# Designing a nanobody against a heme NO-binding protein

The target is the heme NO-binding domain-containing protein from Spartinivicinus.

Target sequence: MKGIIFTEFIDMAEKYFSPEMVDILLSETNLPSKGIYTSIGSYDISELLALIDVLSKHSDKTVKELLQFFGFYLFGRLASIYQELLTDITGTFQMLEKLDDHIHVEVKKLYPDADIPKFEVIHIDKKELKIRYQSSRPLADLAEGLIKGCIAHYNEKLELTRHNISEYPPYEALFCINDVNGYGK

Starting nanobody, numbered sequentially along the chain: EVQLVESGGGLVQPGGSLRLSCTTSTSIFNLFGVGWYRQAPGKQRELVASIVLEDMTIYADSMKGRFTISRDNARNTVFLEMNNLTTEDTAVYYCNADASLKGKFQSDYWGQGTQVTVSS

In silico complex, binder last:
């Protein structure tokens, strides 16, 4: 997992909770990184899950709520940071389809043996987009947050539903995104 | 461009109540998060309350039970209802929106603030 994911999480925790909460997160997690992240560094996802667990412990929010919140926050941050790469994309359906194509190719080039979440478009038309999520990790709530962030970024009125297929490893969920008026792009 | 306009501040006695309003120039469905921060003289700006996602509310611990954040999506308006006010609640209250929009780098948008003064 790239270090920018972790720096964005720390920034979110500082803004929406407090600087004191960030101190708690870093003191109560025994992280291999010591909470020091570089944007080009690579870190284990277990560090993110540990940070979320401590944030949940010290707030009235569940791990599931915080994963969805972070996913929503993270999409908005990455879209703003990498906006030059997204200039030709005009909607949520197109964005998620291109992410499936590009992410699979680039990640397989860099990490051929990595256990990477599958995020596959299984159906797309003007009315709906169906995406299958599969992972060895319980990240369906993060994926849901990311999709909600994408919808918000493109200022679209879409309905998102999620169907959990497996709540055990390998975790599996189906995301259905519907355009009520059939103008999906 | 997101524009935020606060109203509802003023002078109130201890134990009193106020309702702050923040009107946004865009639909709050498109905003990542909207909420209220405050800054008392000589202090850092701190979170009061926010709404993120559809309906996830986050309150600073000292505000729980006294303050309520809500929204009216039809009017693009976020409210802060403040009850049982004390002199320690005297501050400038700022509306904040955090948004990402296609084709722009987006971060925080801030209103100009509304003064709340709690005094006998």
């Amino acid at each position: 997992m790239k270090g920018i994911i972790f720096t964005e999480f720390i920034d979110m925790a500082e803004k929406y909770f407090s600087p004191e909460m960030v101190d708690i997160l870093l003191s109560e997690t025994n992280l291999p990184s010591k909470g020091i992240y570089t944007s080009i560094g690579s870190y284990d996802i277990s560090e993110l899950l540990a940070l979320i667990d401590v944030l949940s412990k010290h707030s009235d929010k569940t791990v599931k709520e915080l994963l969805q919140f972070f996913g929503f926050y993270l999409f908005g941050r990455l879209a703003s940071i990498y906006q030059e790469l997204l200039t030709d994309i005009t909607g949520t359906f197109q964005m998620l389809e291109k992410l499936d194509d590009h992410i699979h190719v680039e990640v397989k080039k860099l990490y051929p043996d990595a256990d990477i979440p599958k995020f596959e478009v299984i159906h797309i038309d003007k009315k709906e987009l169906k995406i299958r999520y599969q992972s060895s990790r319980p990240l369906a709530d993060l994926a849901e947050g990311l999709i909600k962030g994408c919808i918000a970024h493109y200022n679209e009125k879409l309905e998102l539903t999620r169907h959990n297929i497996s709540e055990y490893p390998p975790y599996e969920a189906l995301f259905c995104i519907n355009d009520v008026n059939g103008y999906g792009k | 461009e997101v524009q935020l306009v606060e109203s509802g501040g003023g002078l109130v006695q201890p134990g009193g109540s106020l309702r702050l309003s923040c009107t946004t120039s865009t639909s709050i469905f498109n905003l990542f998060g909207v909420g209220w921060y405050r800054q008392a003289p000589g202090k850092q700006r701190e979170l009061v309350a926010s709404i993120v996602l559809e309906d996830m509310t986050i309150y600073a611990d000292s505000m729980k039970g006294r303050f309520t954040i809500s929204r009216d999506n039809a009017r693009n308006t976020v409210f802060l209802e403040m009850n049982n006010l004390t002199t320690e609640d005297t501050a400038v209250y700022y509306c904040n929106a955090d948004a990402s929009l296609k084709g722009k780098f987006q971060s925080d948008y801030w209103g100009q603030g509304t003064q709340v003064t709690v005094s006998s």

All structures and binding changes here are computed predictions, not laboratory measurements.

1. The binder's T57, in CDR2, makes a backbone hydrogen bond to target K61, while Q106, in CDR3, has no steady contact. Does T57Y+Q106S make this binder stickier? Result: No, it is predicted to be less sticky. Y57 keeps the bond and S106 gains nothing, but binder N30 and S100 lose hydrogen bonds to target N155 and G76. The cost may therefore be indirect. The starting design remains the parent sequence.

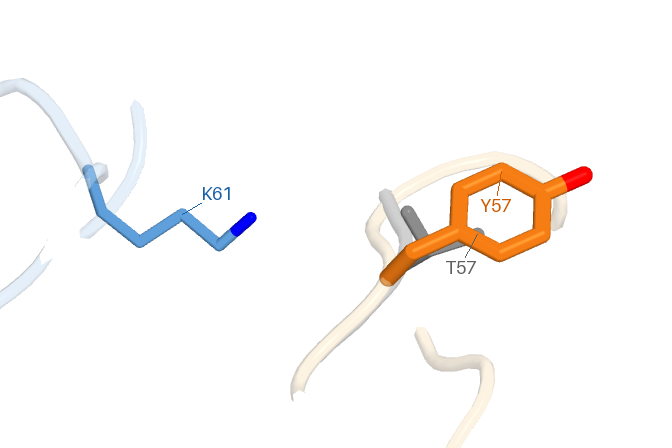
T57Y beside target K61, with the old side chain gray, the new one orange and target residues blue. Only one of the repeated predictions is pictured each time, with dashes for its possible hydrogen bonds; the text counts only contacts that most of the models share.

2. V52, in CDR2, rests against target Y16 and F69, and the backbone of K104, in CDR3, bonds to target Q83. Does V52L+K104L lose affinity? Result: Yes, predicted affinity falls sharply, and the candidate has no reliable placement on the target. Leucine may be too long for the space beside those two rings, though K104L could also be responsible.

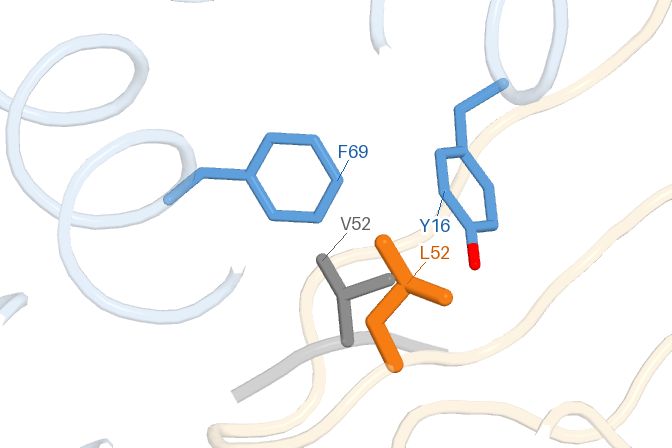
V52L with target Y16 and F69.

3. F32, in CDR1, contacts target Y16, F69, F72 and Y73. L53, in CDR2, lies against target Q68, F69 and F72, and D98, in CDR3, forms a salt bridge with target K15 and a hydrogen bond with Y16. Is it correct to say that F32Y+L53I+D98L outperforms the parent sequence? Result: Yes, it outperforms it in the prediction and becomes the new parent sequence. Y32 sits against target F72, G76 and H153 and hydrogen-bonds to the G149 backbone. I53 additionally reaches target K148, which now forms a salt bridge with binder E54, and L98 meets target Y73. An anchored tyrosine and new nonpolar packing plausibly outweigh the lost polar bonds, but the credit cannot be divided among the edits.

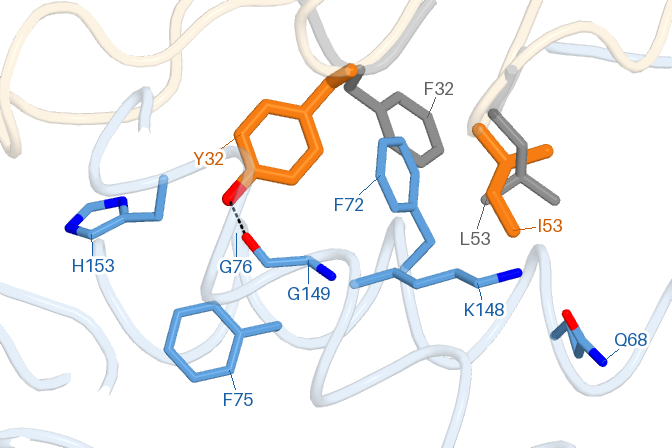
F32Y+L53I among target Q68, F72, F75, G76, K148, G149 and H153.

4. S50, in CDR2, touches target Y16, and S100, in CDR3, now hydrogen-bonds to target H153. Does binding get worse or better with S50P+S100G? Result: Much worse, most likely, as the model finds no convincing complex. Proline can distort the strand leading into CDR2, and glycine removes the hydroxyl available to H153. Either might explain it.

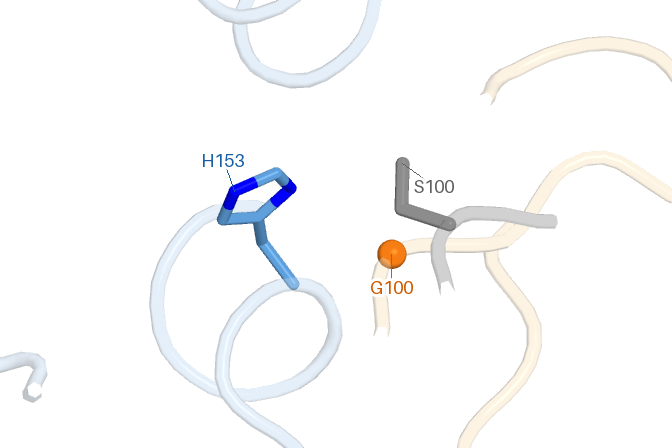
S100G next to target H153.

5. L31, in CDR1, leans on target N155, Y32 bonds to the target's G149 backbone, and S100 pairs with target H153. Does L31V+Y32R+S100R affect how the nanobody binds? Result: It seems to: predicted binding weakens greatly, leaving no dependable pose. Two long, charged arginines probably fit poorly where a flat ring and a small hydroxyl sat.

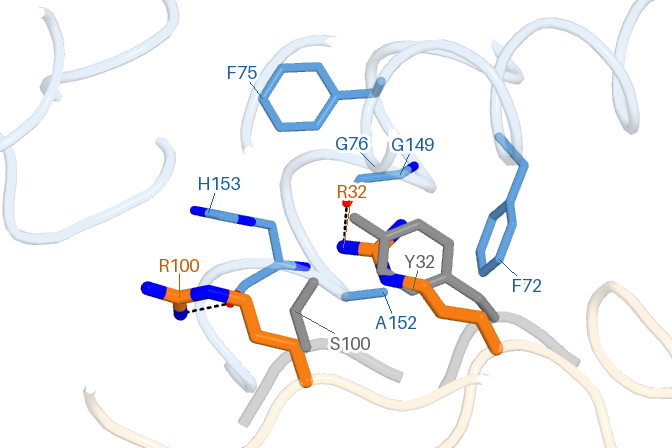
Y32R+S100R with target F72, F75, G76, G149, A152 and H153.

6. At the base of CDR3, N96 only grazes target K15. Q106 now lies on target G76, its backbone bonded to target S80. Does N96S+Q106I make the binder stickier? Result: No, it is predicted to be far less sticky. S96 has no steady contact, and I106 keeps G76 but loses the S80 bond. Binder I53 and E54 also stop packing against target K148, suggesting that an altered CDR3 shifts the wider fit.

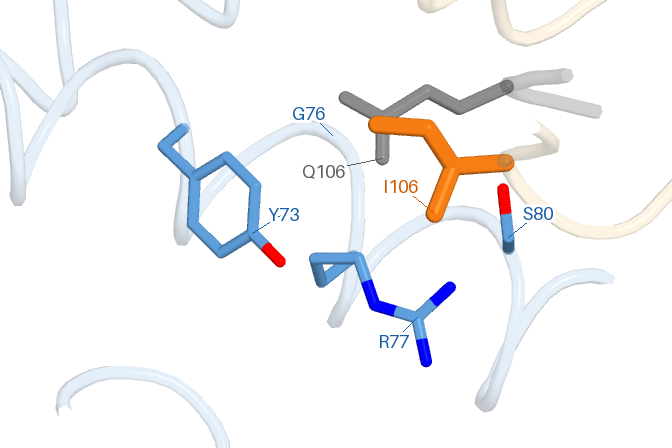
Q106I near target Y73, G76, R77 and S80.

7. M56, in CDR2, lies against target K61 and F69. In CDR3, G103 brushes target H153, and Q106 meets target G76 and S80. Does M56Q+G103T+Q106Y lose affinity? Result: Yes, the predicted loss is large, and no trustworthy pose emerges. Glutamine is a more polar partner for F69, and threonine may forbid a turn that glycine allows, but neither explanation is tested alone.

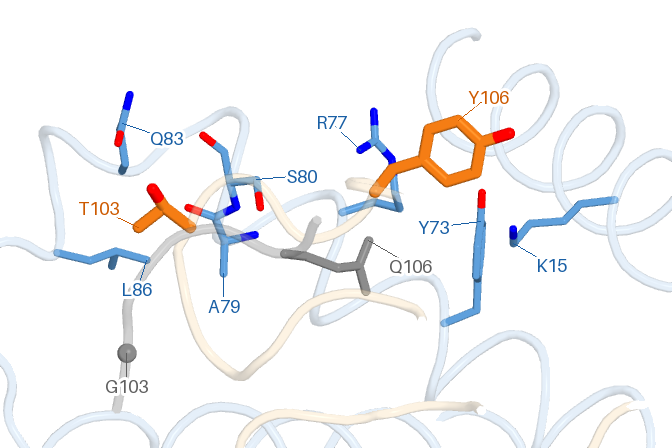
Q106Y+G103T laid onto the parent sequence's pose, near target K15, Y73, R77, A79, S80, Q83 and L86.

8. Y32 bonds to the target's G149 backbone, I53 contacts target Q68, F69, F72 and K148, and Q106 rests on target G76. Would you say that Y32F+I53S+Q106L outperforms the parent sequence? Result: No, it underperforms by a wide predicted margin and cannot be placed with confidence. Phenylalanine lacks the bonding hydroxyl, but the starting design has it too, so the loss of nonpolar bulk at 53 or the edit at 106 may matter as well.

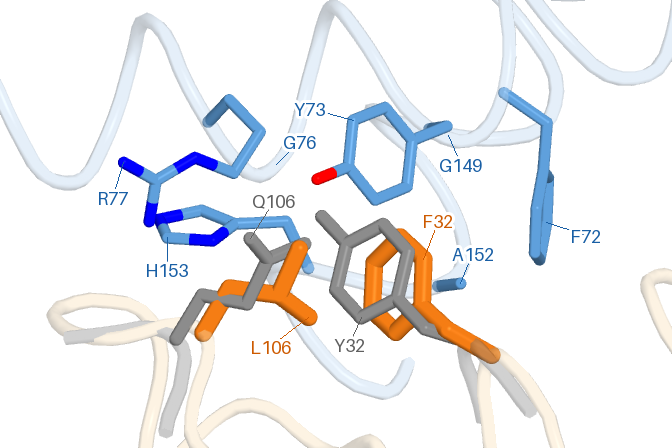
Y32F+Q106L with target F72, Y73, G76, R77, G149, A152 and H153.

9. Y32 spans target F72, G76 and H153. In CDR3, F105 lies against target S80 and Q83, next to Q106 and its backbone bond to S80. Does binding get worse or better with Y32K+F105G+Q106L? Result: Worse, the model suggests. K32 keeps F72 and hydrogen-bonds to target N155, G105 scarcely reaches S80, and L106 retains only G76. One new bond probably cannot repay the packing of two aromatic rings.

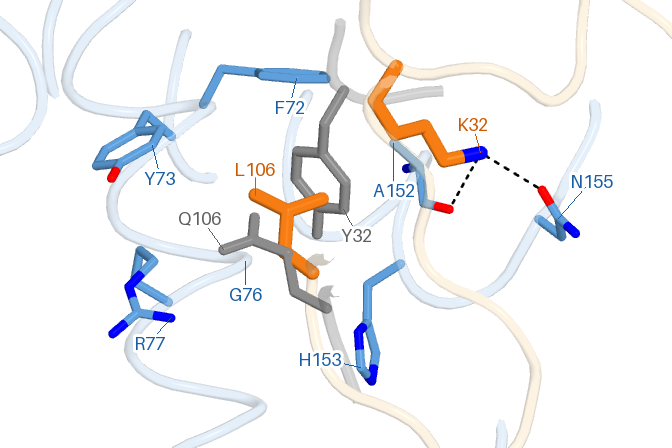
Y32K+Q106L with target F72, Y73, G76, R77, A152, H153 and N155.

10. Y32 both packs against and hydrogen-bonds to the target, whereas N96 and G103 only skim target K15 and H153. Does Y32G+N96R+G103R affect binding? Result: It seems to: predicted binding is much weaker, with no credible complex. Glycine leaves the ring's space empty, and the arginines may crowd CDR3, with R96 also bringing positive charge near K15.

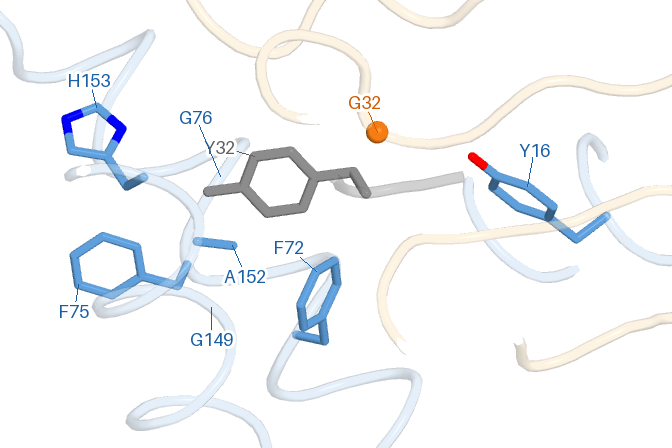
Y32G with target Y16, F72, F75, G76, G149, A152 and H153.

11. M56 contacts target K61 and F69, and D108, in CDR3, forms a salt bridge with target K15. Does M56N+D108T make the binder stickier? Result: No, far less sticky by prediction, and its position on the target is uncertain. Threonine cannot supply the negative charge, and asparagine, like glutamine earlier, probably makes a poor substitute for methionine against F69.

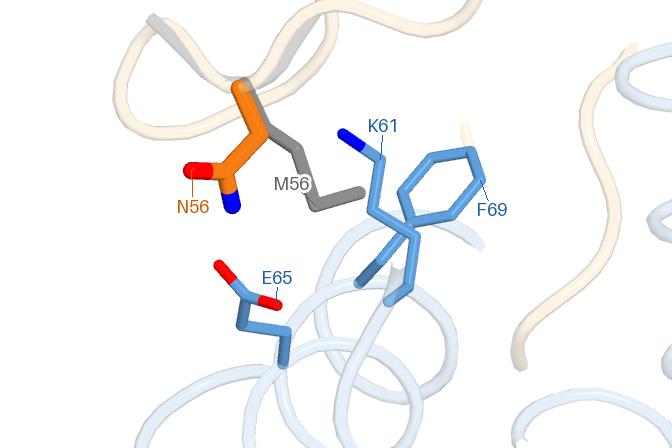
M56N laid onto the parent sequence's pose, beside target K61, E65 and F69.

12. Y32 hydrogen-bonds to the target's G149 backbone, and the backbone of Q106 to target S80. Does Y32W+Q106L lose affinity? Result: Yes, affinity is predicted to drop. W32 spreads over target F72, F75, G76, G149, A152 and H153, and L106 adds R77, yet both hydrogen bonds vanish, as does the salt bridge from binder K64 to target D60. Broader packing apparently need not mean a better fit.

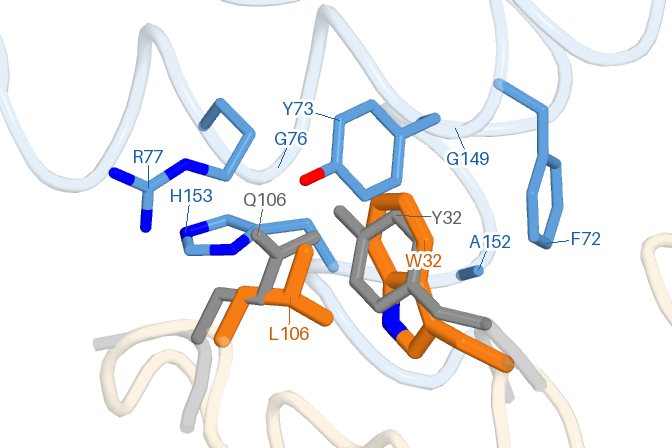
Y32W+Q106L with target F72, Y73, G76, R77, G149, A152 and H153.

13. In CDR2, E54 packs against and pairs with target K148, while I58 contacts target Y16, F17 and F69. Is it correct to say that E54D+I58L outperforms the parent sequence? Result: Yes, it is predicted to do so, and both edits are carried forward. D54 keeps the salt bridge, L58 adds target K61, and binder Y32 gains a bond to the target's H153 backbone. These conservative edits may seat the nanobody better while preserving its chemistry.

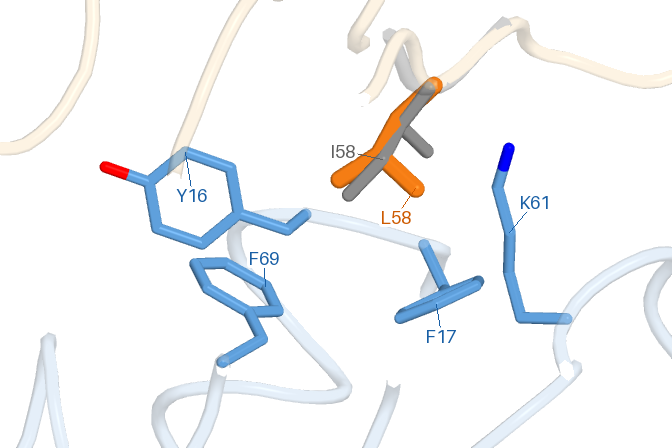
I58L with target Y16, F17, K61 and F69.

14. L31 now only grazes target F72, and L98 rests on target Y73. Does binding get worse or better with L31K+L98F? Result: Considerably worse, most likely, and the model settles on no reliable pose. Phenylalanine may be too bulky at 98, though the new charge in CDR1 could also be the cause.

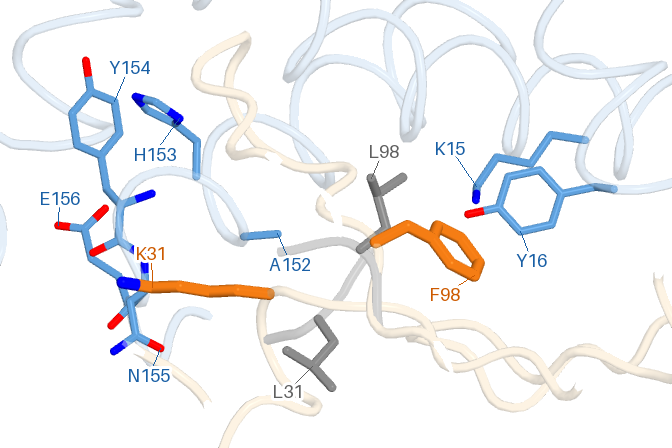
L98F+L31K laid onto the parent sequence's pose, with target K15, Y16, A152, H153, Y154, N155 and E156.

15. D54 forms a salt bridge with target K148, and S100 hydrogen-bonds to target H153. Does D54E+S100H affect binding? Result: It seems to: predicted binding weakens. E54 keeps the bridge, while H100 packs against target A152 and H153 without the hydrogen bond. Binder Y32 also loses its bond to target G149, so the larger histidine may be displacing it.

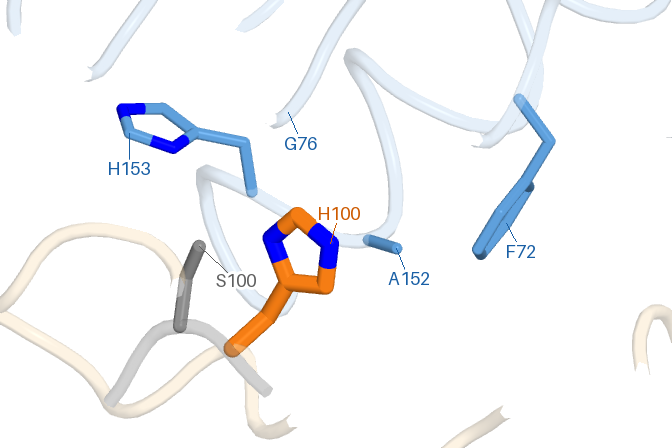
S100H with target F72, G76, A152 and H153.

The best design is candidate 13, carrying F32Y+L53I+E54D+I58L+D98L. Its modelled interface is confident, and it is predicted to bind far better than the starting nanobody.

Final sequence: EVQLVESGGGLVQPGGSLRLSCTTSTSIFNLYGVGWYRQAPGKQRELVASIVIDDMTLYADSMKGRFTISRDNARNTVFLEMNNLTTEDTAVYYCNALASLKGKFQSDYWGQGTQVTVSS

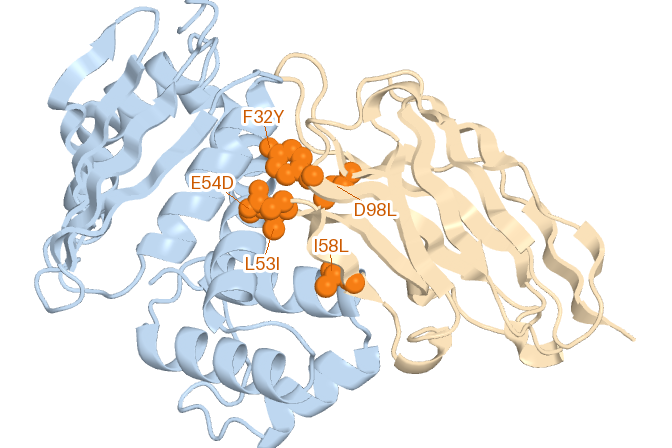
The final complex, with the target pale blue, the binder pale orange and side chains that differ from the start as orange spheres.

What does this target want? The predictions favor moderate-sized nonpolar side chains on its aromatic patch of Y16, F17, F69, F72 and Y73, supplied by binder V52, I53, M56, L58 and L98. They favor tyrosine at binder position 32, its ring against target F72 and G76 and its hydroxyl reaching the G149 and H153 backbones. Acidic binder residues at 54 and 108 complement target K148 and K15. In CDR3, the favored pattern is a small serine at 100 and glycine at 103 beside target H153, an aromatic F105 against target S80 and Q83, and a polar Q106, which in the final design bonds to the target's Y73 backbone.

The predictions disfavor replacing Y32, making 53 or 56 polar, enlarging 52, 98, 100 or 103, putting proline at 50, making 106 hydrophobic and removing the charge at 108. Because every candidate combines edits, each of these preferences remains an inference.